The target is the S23 ribosomal protein from Cyanobacterium aponinum.

Target sequence: MDLVLICYQLTSQFPKTEIYGLSSQIQRAAVSIPANIAEGKGRNHLGDYIRHLSMANGSLKELETHLMIVGRLGYLNLSSG

Starting binder sequence: DEEIMAAIRAPFRLVSQVLGQMMERAEEREEEEDEDDDDDDDDDLDILSDAIEGLFARLAKLAQ

Predicted starting complex, target first:
């Protein structure tokens, strides 16, 4: 899964003291996004579909927040563009 | 760097916008009890998947 590889590559740049904090939270949130979309995709009820999309949205915001923190700490190296 | 922060937020905003639109459409269908209209869901999921792939492609560049 490309997402899992990307998350491991990102978290491998972190100091070991951050592995149990930011690394764990980023990996959990990143896995939750596709997992909830897949669960919603398999549902036949709109209520369950909406619930899983809402959970994916929450995980998306968590991942964004964690990456913003990582970026401010200088752990990320960005390409322009 | 502010440019770095904007680069992170931009793909997240796109995915969040797509998700928000999908949830609004699904909520409208649930209120109208029109649950058999699955064709639109497939198109929405394809769009969402493409947006998520774009997000992860941007993140992959950050990892390099």
């Amino acid at each position: 899964m490309d997402l899992v590889l990307i998350c491991y590559q990102l978290t491998s740049q972190f100091p070991k003291t951050e592995i149990y904090g930011l690394s764990s939270q980023i990996q959990r949130a990143a896995v939750s996004i596709p997992a909830n979309i897949a669960e919603g995709k398999g549902r036949n009820h709109l209520g369950d579909y909406i619930r899983h999309l809402s959970m994916a949205n929450g995980s998306l915001k968590e991942l964004e927040t964690h990456l913003m923190i990582v970026g401010r700490l200088g752990y990320l190296n960005l390409s322009s563009g | 760097d502010e440019e770095i922060m904007a680069a992170i937020r931009a793909p997240f905003r796109l995915v969040s916008q797509v998700l928000g639109q999908m949830m609004e459409r699904a909520e409208e269908r649930e209120e109208e009890e029109d649950e058999d209209d699955d064709d639109d869901d497939d198109d929405d999921l394809d769009i969402l998947s493409d947006a998520i792939e774009g997000l992860f492609a941007r993140l992959a560049k950050l990892a390099q």

All structures and outcomes here are computed, so a prediction rather than an experiment decides how each design fares.

## Design 1

The starting binder receives E30A, D41N and L62R. E30, on its first helix, touches target L46 and I50, while D41 and L62, on the second, touch target Y49 and L78 respectively. The design is predicted to bind more weakly and is set aside.

A30 keeps only target L46, N41 still meets Y49, and R62 stays against L78, adding a backbone hydrogen bond to target S79. Lost packing, including that of binder L59 and A63, may outweigh the new bond, but no single substitution can be blamed.

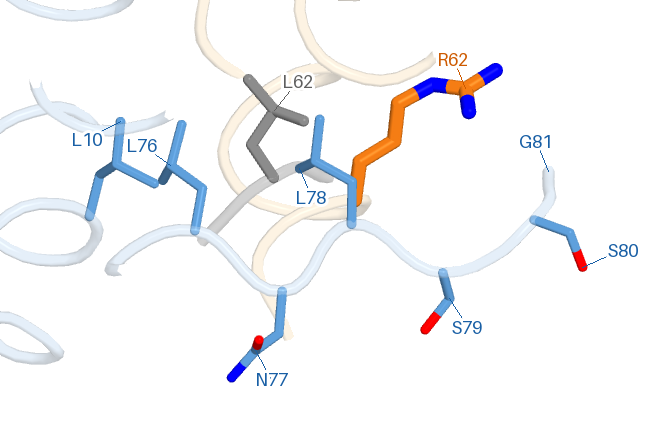
L62R near target L78 and S79, with the old side chain gray, the new one orange and target residues blue. The close-ups each come from a single predicted structure, whose polar contacts are dashed; the text follows the consensus of the predictions, so the two can differ.

## Design 2

D1S, E30R and D41R are made on the starting binder. D1 has no stable target contact, E30 rests on target L46 and I50, and D41 on Y49. This design is predicted to bind more tightly and becomes the best design so far.

S1 remains free, and R30 adds target G47. R41 keeps target Y49 and hydrogen-bonds to the backbone of target G40, K41 and R43. Arginine's reach and multiple donors suit backbone carbonyls at a helix end, a plausible source of the gain, though the substitutions are not separated.

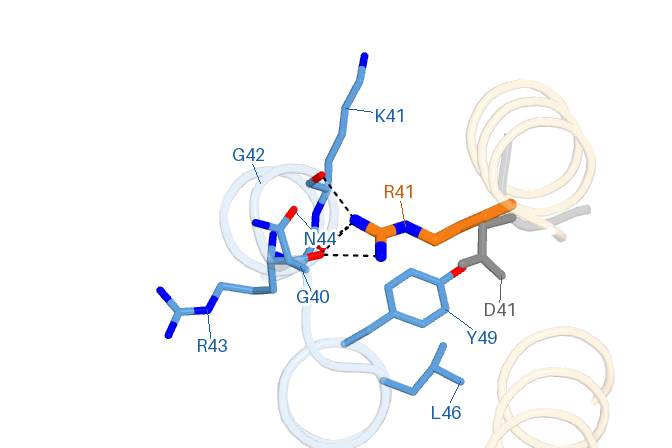
D41R beside target G40, K41, R43 and Y49.

## Design 3

L19F changes a first-helix residue touching target L53 and N57, and Q64P changes the binder's last residue, which grazes target Q13. Predicted binding is about the same, so neither is kept.

F19 additionally reaches target I37, A56 and L60, while P64 meets target L10, Q13, F14 and N77. A few contacts disappear elsewhere, perhaps offsetting these additions.

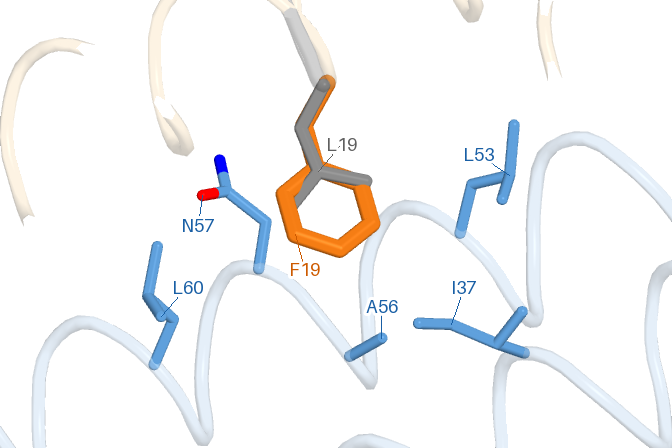
L19F among target I37, L53, A56, N57 and L60.

## Design 4

R41Q replaces the arginine bonded to the target backbone, and L62A replaces the leucine against target L78. The pair is predicted to bind more weakly and is dropped.

Q41 touches target Y49 without the backbone bonds, and A62 only brushes target L10 and N77. Either the lost hydrogen bonds or the lost hydrophobic packing could be responsible.

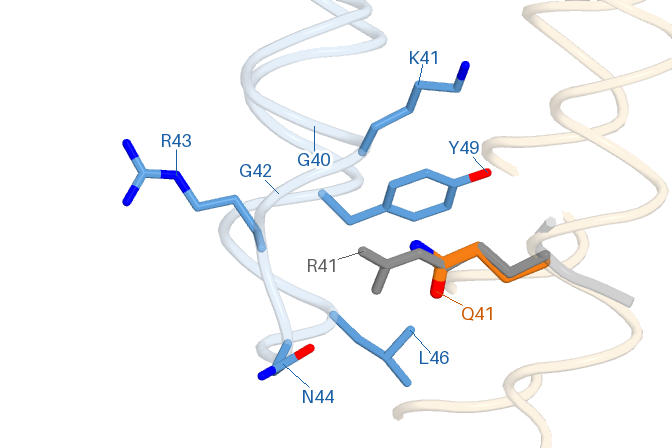
R41Q beside target G40, K41, R43 and Y49.

## Design 5

This design combines S16Y, M22W and R41L. On the first helix, S16 lightly touches target N57, L60 and K61, and M22 meets target L53. R41 holds its backbone bonds. The result is predicted to bind more weakly, leaving design 2 the best design so far.

Y16 hydrogen-bonds to target L60 and E64, and W22 spreads over target Y49, I50 and L53. L41, whose side chain cannot donate hydrogen bonds, touches only target L46. Losing arginine again is a likely cause, although the two bulky rings may have costs of their own.

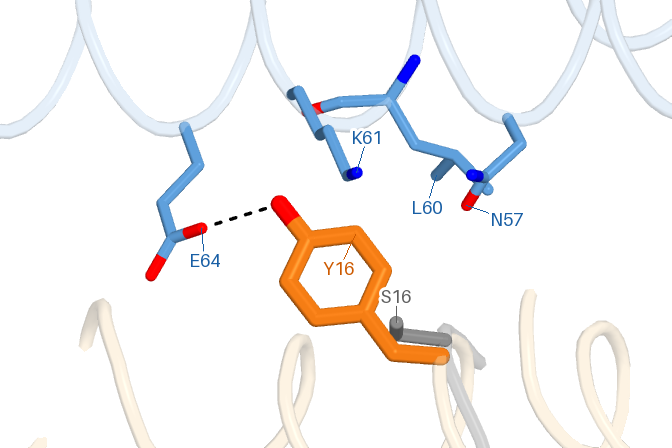
S16Y near target N57, L60, K61 and E64.

## Design 6

F12S and L45F alter one residue on each helix. F12 lies against target L60, L63, E64 and L67, and L45 against target K41 and Y49. Predicted binding hardly changes, and neither is carried forward.

S12 hydrogen-bonds to target E64 but gives up the leucines, while F45 adds target I37. A loss at one site may be cancelling a gain at the other.

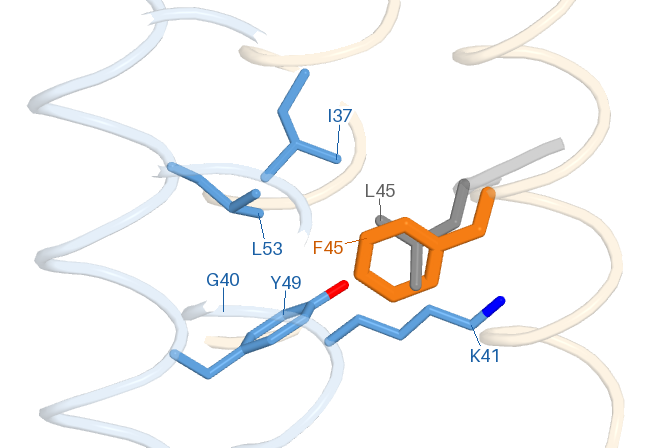
L45F near target I37, K41 and Y49.

## Design 7

L45I alone reshapes the side chain touching target K41 and Y49. It is predicted to bind about as tightly and is not kept.

I45 retains only target K41. This suggests that leucine's contact with target Y49 contributes little, or that a new salt bridge from binder R9 to target E64 compensates.

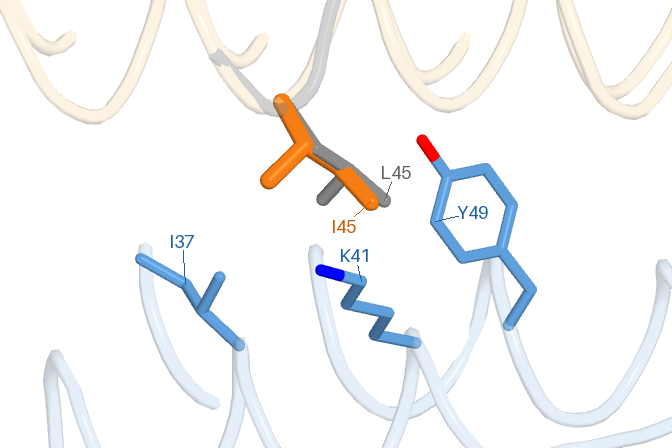
L45I near target I37, K41 and Y49.

## Design 8

L45Y replaces the same leucine against target K41 and Y49. The design is predicted to bind far more tightly and becomes the best design so far.

Y45 lies against target I37, K41 and Y49 and hydrogen-bonds to the backbone of the first two. The salt bridge from binder R9 to target E64 also appears. With only one substitution, the gain belongs to tyrosine. Its broad ring probably fills this site better than leucine, though ring and hydroxyl cannot be told apart here.

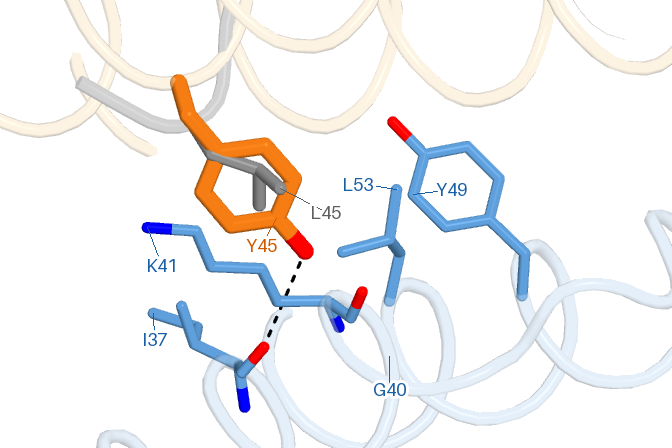
L45Y near target I37, K41 and Y49.

## Design 9

Y45Q replaces that tyrosine against target I37, K41 and Y49, while A60L enlarges a second-helix residue touching target I6. This design is predicted to bind far more weakly and is discarded.

Q45 keeps only target I37, without the hydrogen bonds, and binder L60 meets target Q9 and L10 instead of I6. Removing the ring probably explains much of the drop, but the larger residue at position 60 may also disturb the fit.

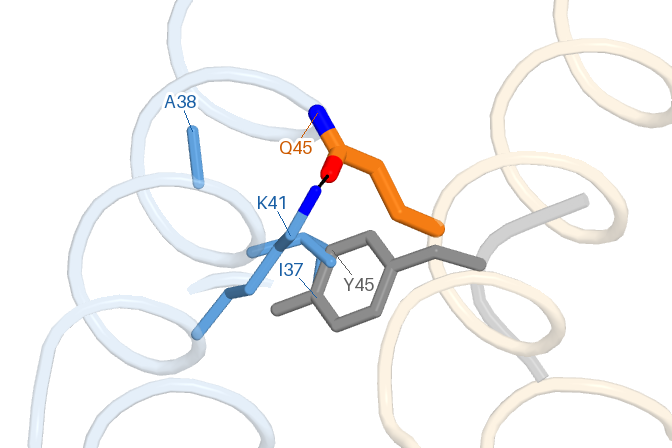
Y45Q near target I37, A38 and K41, with the old binder overlaid on the new pose.

## Design 10

R13Q changes a first-helix arginine that forms a salt bridge with target E64, and Y45F removes the hydroxyl from the tyrosine bonded to target I37 and K41. Predicted binding is essentially unchanged, and design 8 stands.

Q13 scarcely reaches target E64. F45 loses the hydrogen bonds but keeps all of tyrosine's packing partners, so the ring appears to matter more than the hydroxyl. That supports reading design 6 as a gain from L45F masked by a loss from F12S.

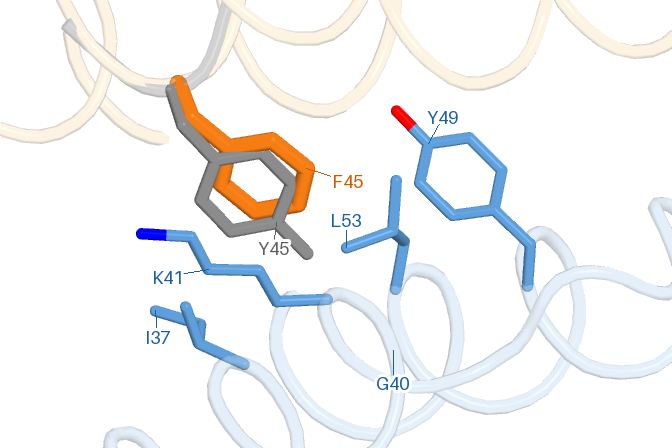
Y45F near target I37, K41 and Y49.

## Design 11

L59M changes a second-helix residue in glancing contact with target L3, I6 and L67. The design is predicted to bind about as well and is not adopted.

M59 settles against target L67, while binder F56 loses target I6. The exchange of similar hydrophobic side chains seems an even trade.

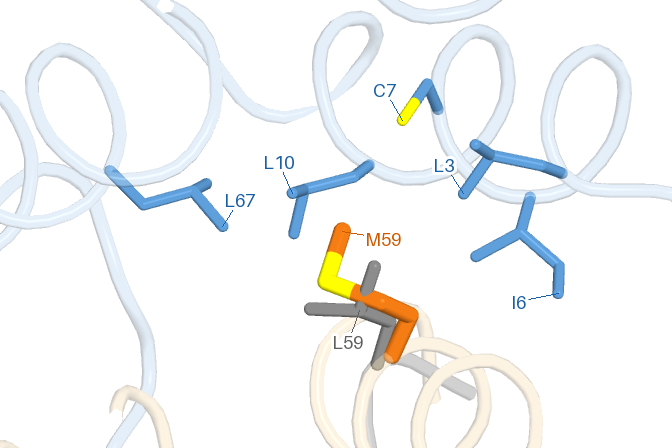
L59M near target L3, I6 and L67.

## Design 12

D36G, in the binder's connecting loop, and R58L, on its second helix, replace residues with no lasting target contact. Predicted binding stays level, and neither is kept.

The new residues do not engage the target either, which probably explains the lack of effect.

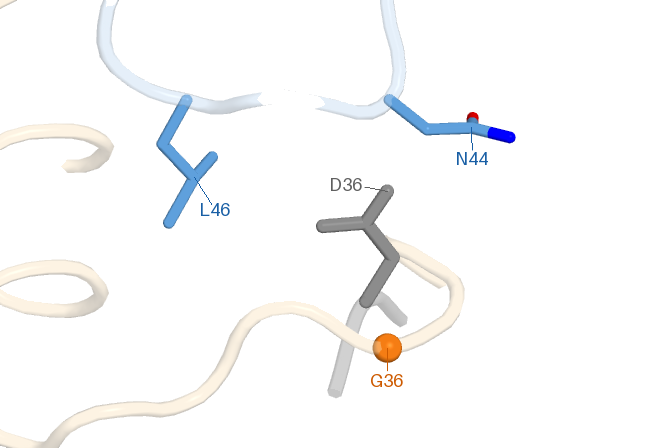
D36G with target N44 and L46.

## Design 13

F56T and K61R both sit on the second helix. F56 touches target D2, L3 and I6, and binder K61 grazes target S80. The pair is predicted to bind more tightly, making this the best design so far.

T56 keeps the same partners, and R61 rests against target G81. Binder L55 and L59 gain contacts with target L3 and L67 respectively, although Y45 loses its bond to target I37. The smaller threonine may let the helix settle more snugly.

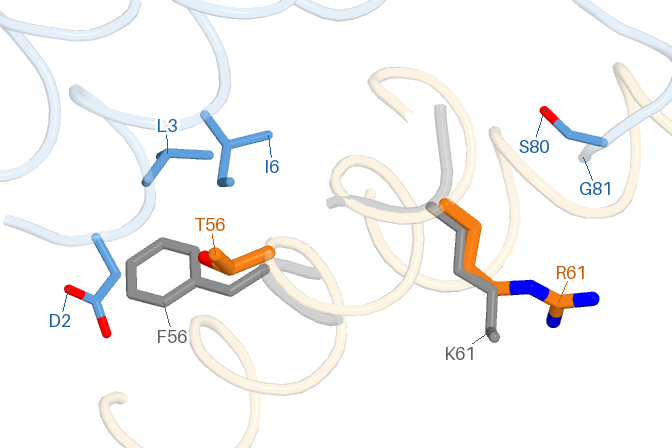
F56T and K61R with target D2, L3, I6, S80 and G81.

## Design 14

E27R changes a first-helix residue that skims target I50. A63L changes one near the binder's end that touches target L10 and makes a backbone hydrogen bond to target Q13. Predicted binding is similar, so both are left behind.

R27 sits more fully against target I50, and binder L63 meets target Q9 and L10 but loses the hydrogen bond. Gains and losses may balance.

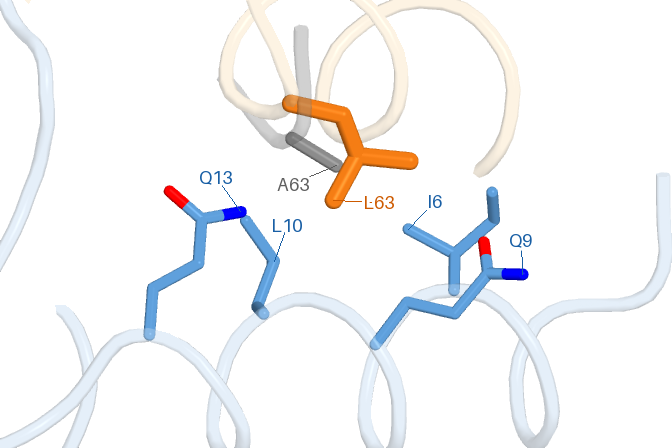
A63L near target Q9, L10 and Q13.

## Design 15

L19F and A63L return, together with D42E on the second helix. L19 touches target L53 and N57, A63 meets target L10 and Q13, and D42 has no stable partner. The design is predicted to bind about as tightly as design 13, which stays in place.

F19 again adds target I37, A56 and L60, binder L63 trades the hydrogen bond for target Q9, and E42 stays free. The contacts do not explain why the extra packing brings no gain.

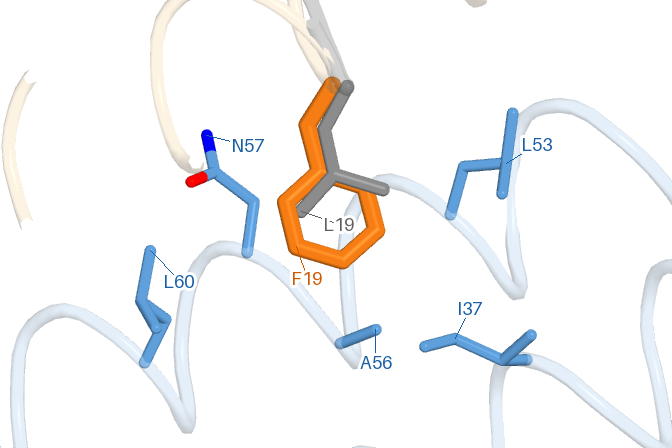
L19F among target I37, L53, A56, N57 and L60.

## Design 16

E24R reverses the charge of a first-helix residue that makes no persistent target contact. Predicted binding is about the same, and the substitution is not kept.

R24 also finds no partner, so charge here probably matters little to the interface.

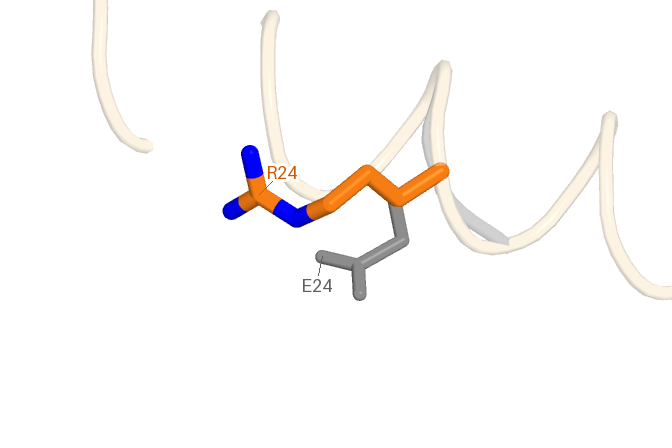
E24R, with no target residue close enough to be drawn.

## Design 17

R61K restores lysine where the binder's arginine touches target G81. The design is predicted to bind about equally well, and arginine is retained.

Binder K61 also reaches target G81, and Y45 regains its bond to target I37. Since undoing K61R has no clear cost, F56T is the likely source of the gain in design 13.

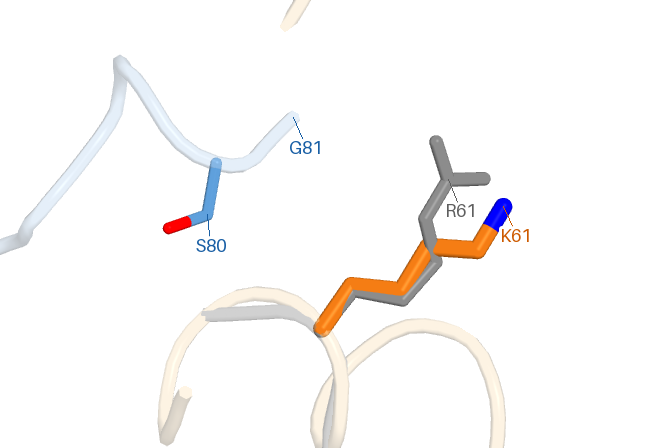
R61K beside target S80 and G81.

## What the target wants

The best design overall is design 13, which carries D1S, E30R, D41R, L45Y, F56T and K61R. It is predicted to bind far more tightly than the start, and its interface is modelled with confidence.

Final binder sequence: SEEIMAAIRAPFRLVSQVLGQMMERAEERREEEDEDDDDDRDDDYDILSDAIEGLTARLARLAQ

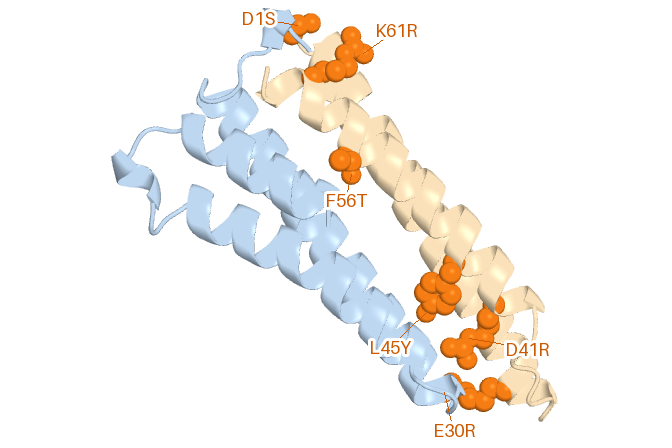
The final complex, with the target pale blue, the binder pale orange and side chains that differ from the start as orange spheres.

The predictions favor a largely hydrophobic face with polar contacts alongside it. On the binder's first helix, M5, I8, F12, V15, L19, M22 and M23 cover a target strip that includes L53, L60, L67 and M68, while R9 pairs with target E64. Most of these positions are not varied, and the case for keeping F12 is indirect.

The clearest preference is for an aromatic ring at binder position 45, against target I37, K41 and Y49. Tyrosine serves, and phenylalanine appears comparable. The predictions also favor arginine at binder position 41, bonding to the target backbone around G40 and R43, though it always changes alongside other residues. At binder position 56, facing target D2, L3 and I6, compact threonine is favored over phenylalanine.

They argue against giving up the ring at 45 or the arginine at 41. Replacing binder L62 or enlarging A60 also deserves caution, since these occur only in combinations predicted to bind more weakly. Extra bulk at binder positions 19 and 63 and changes away from the interface bring no predicted benefit in the designs tried.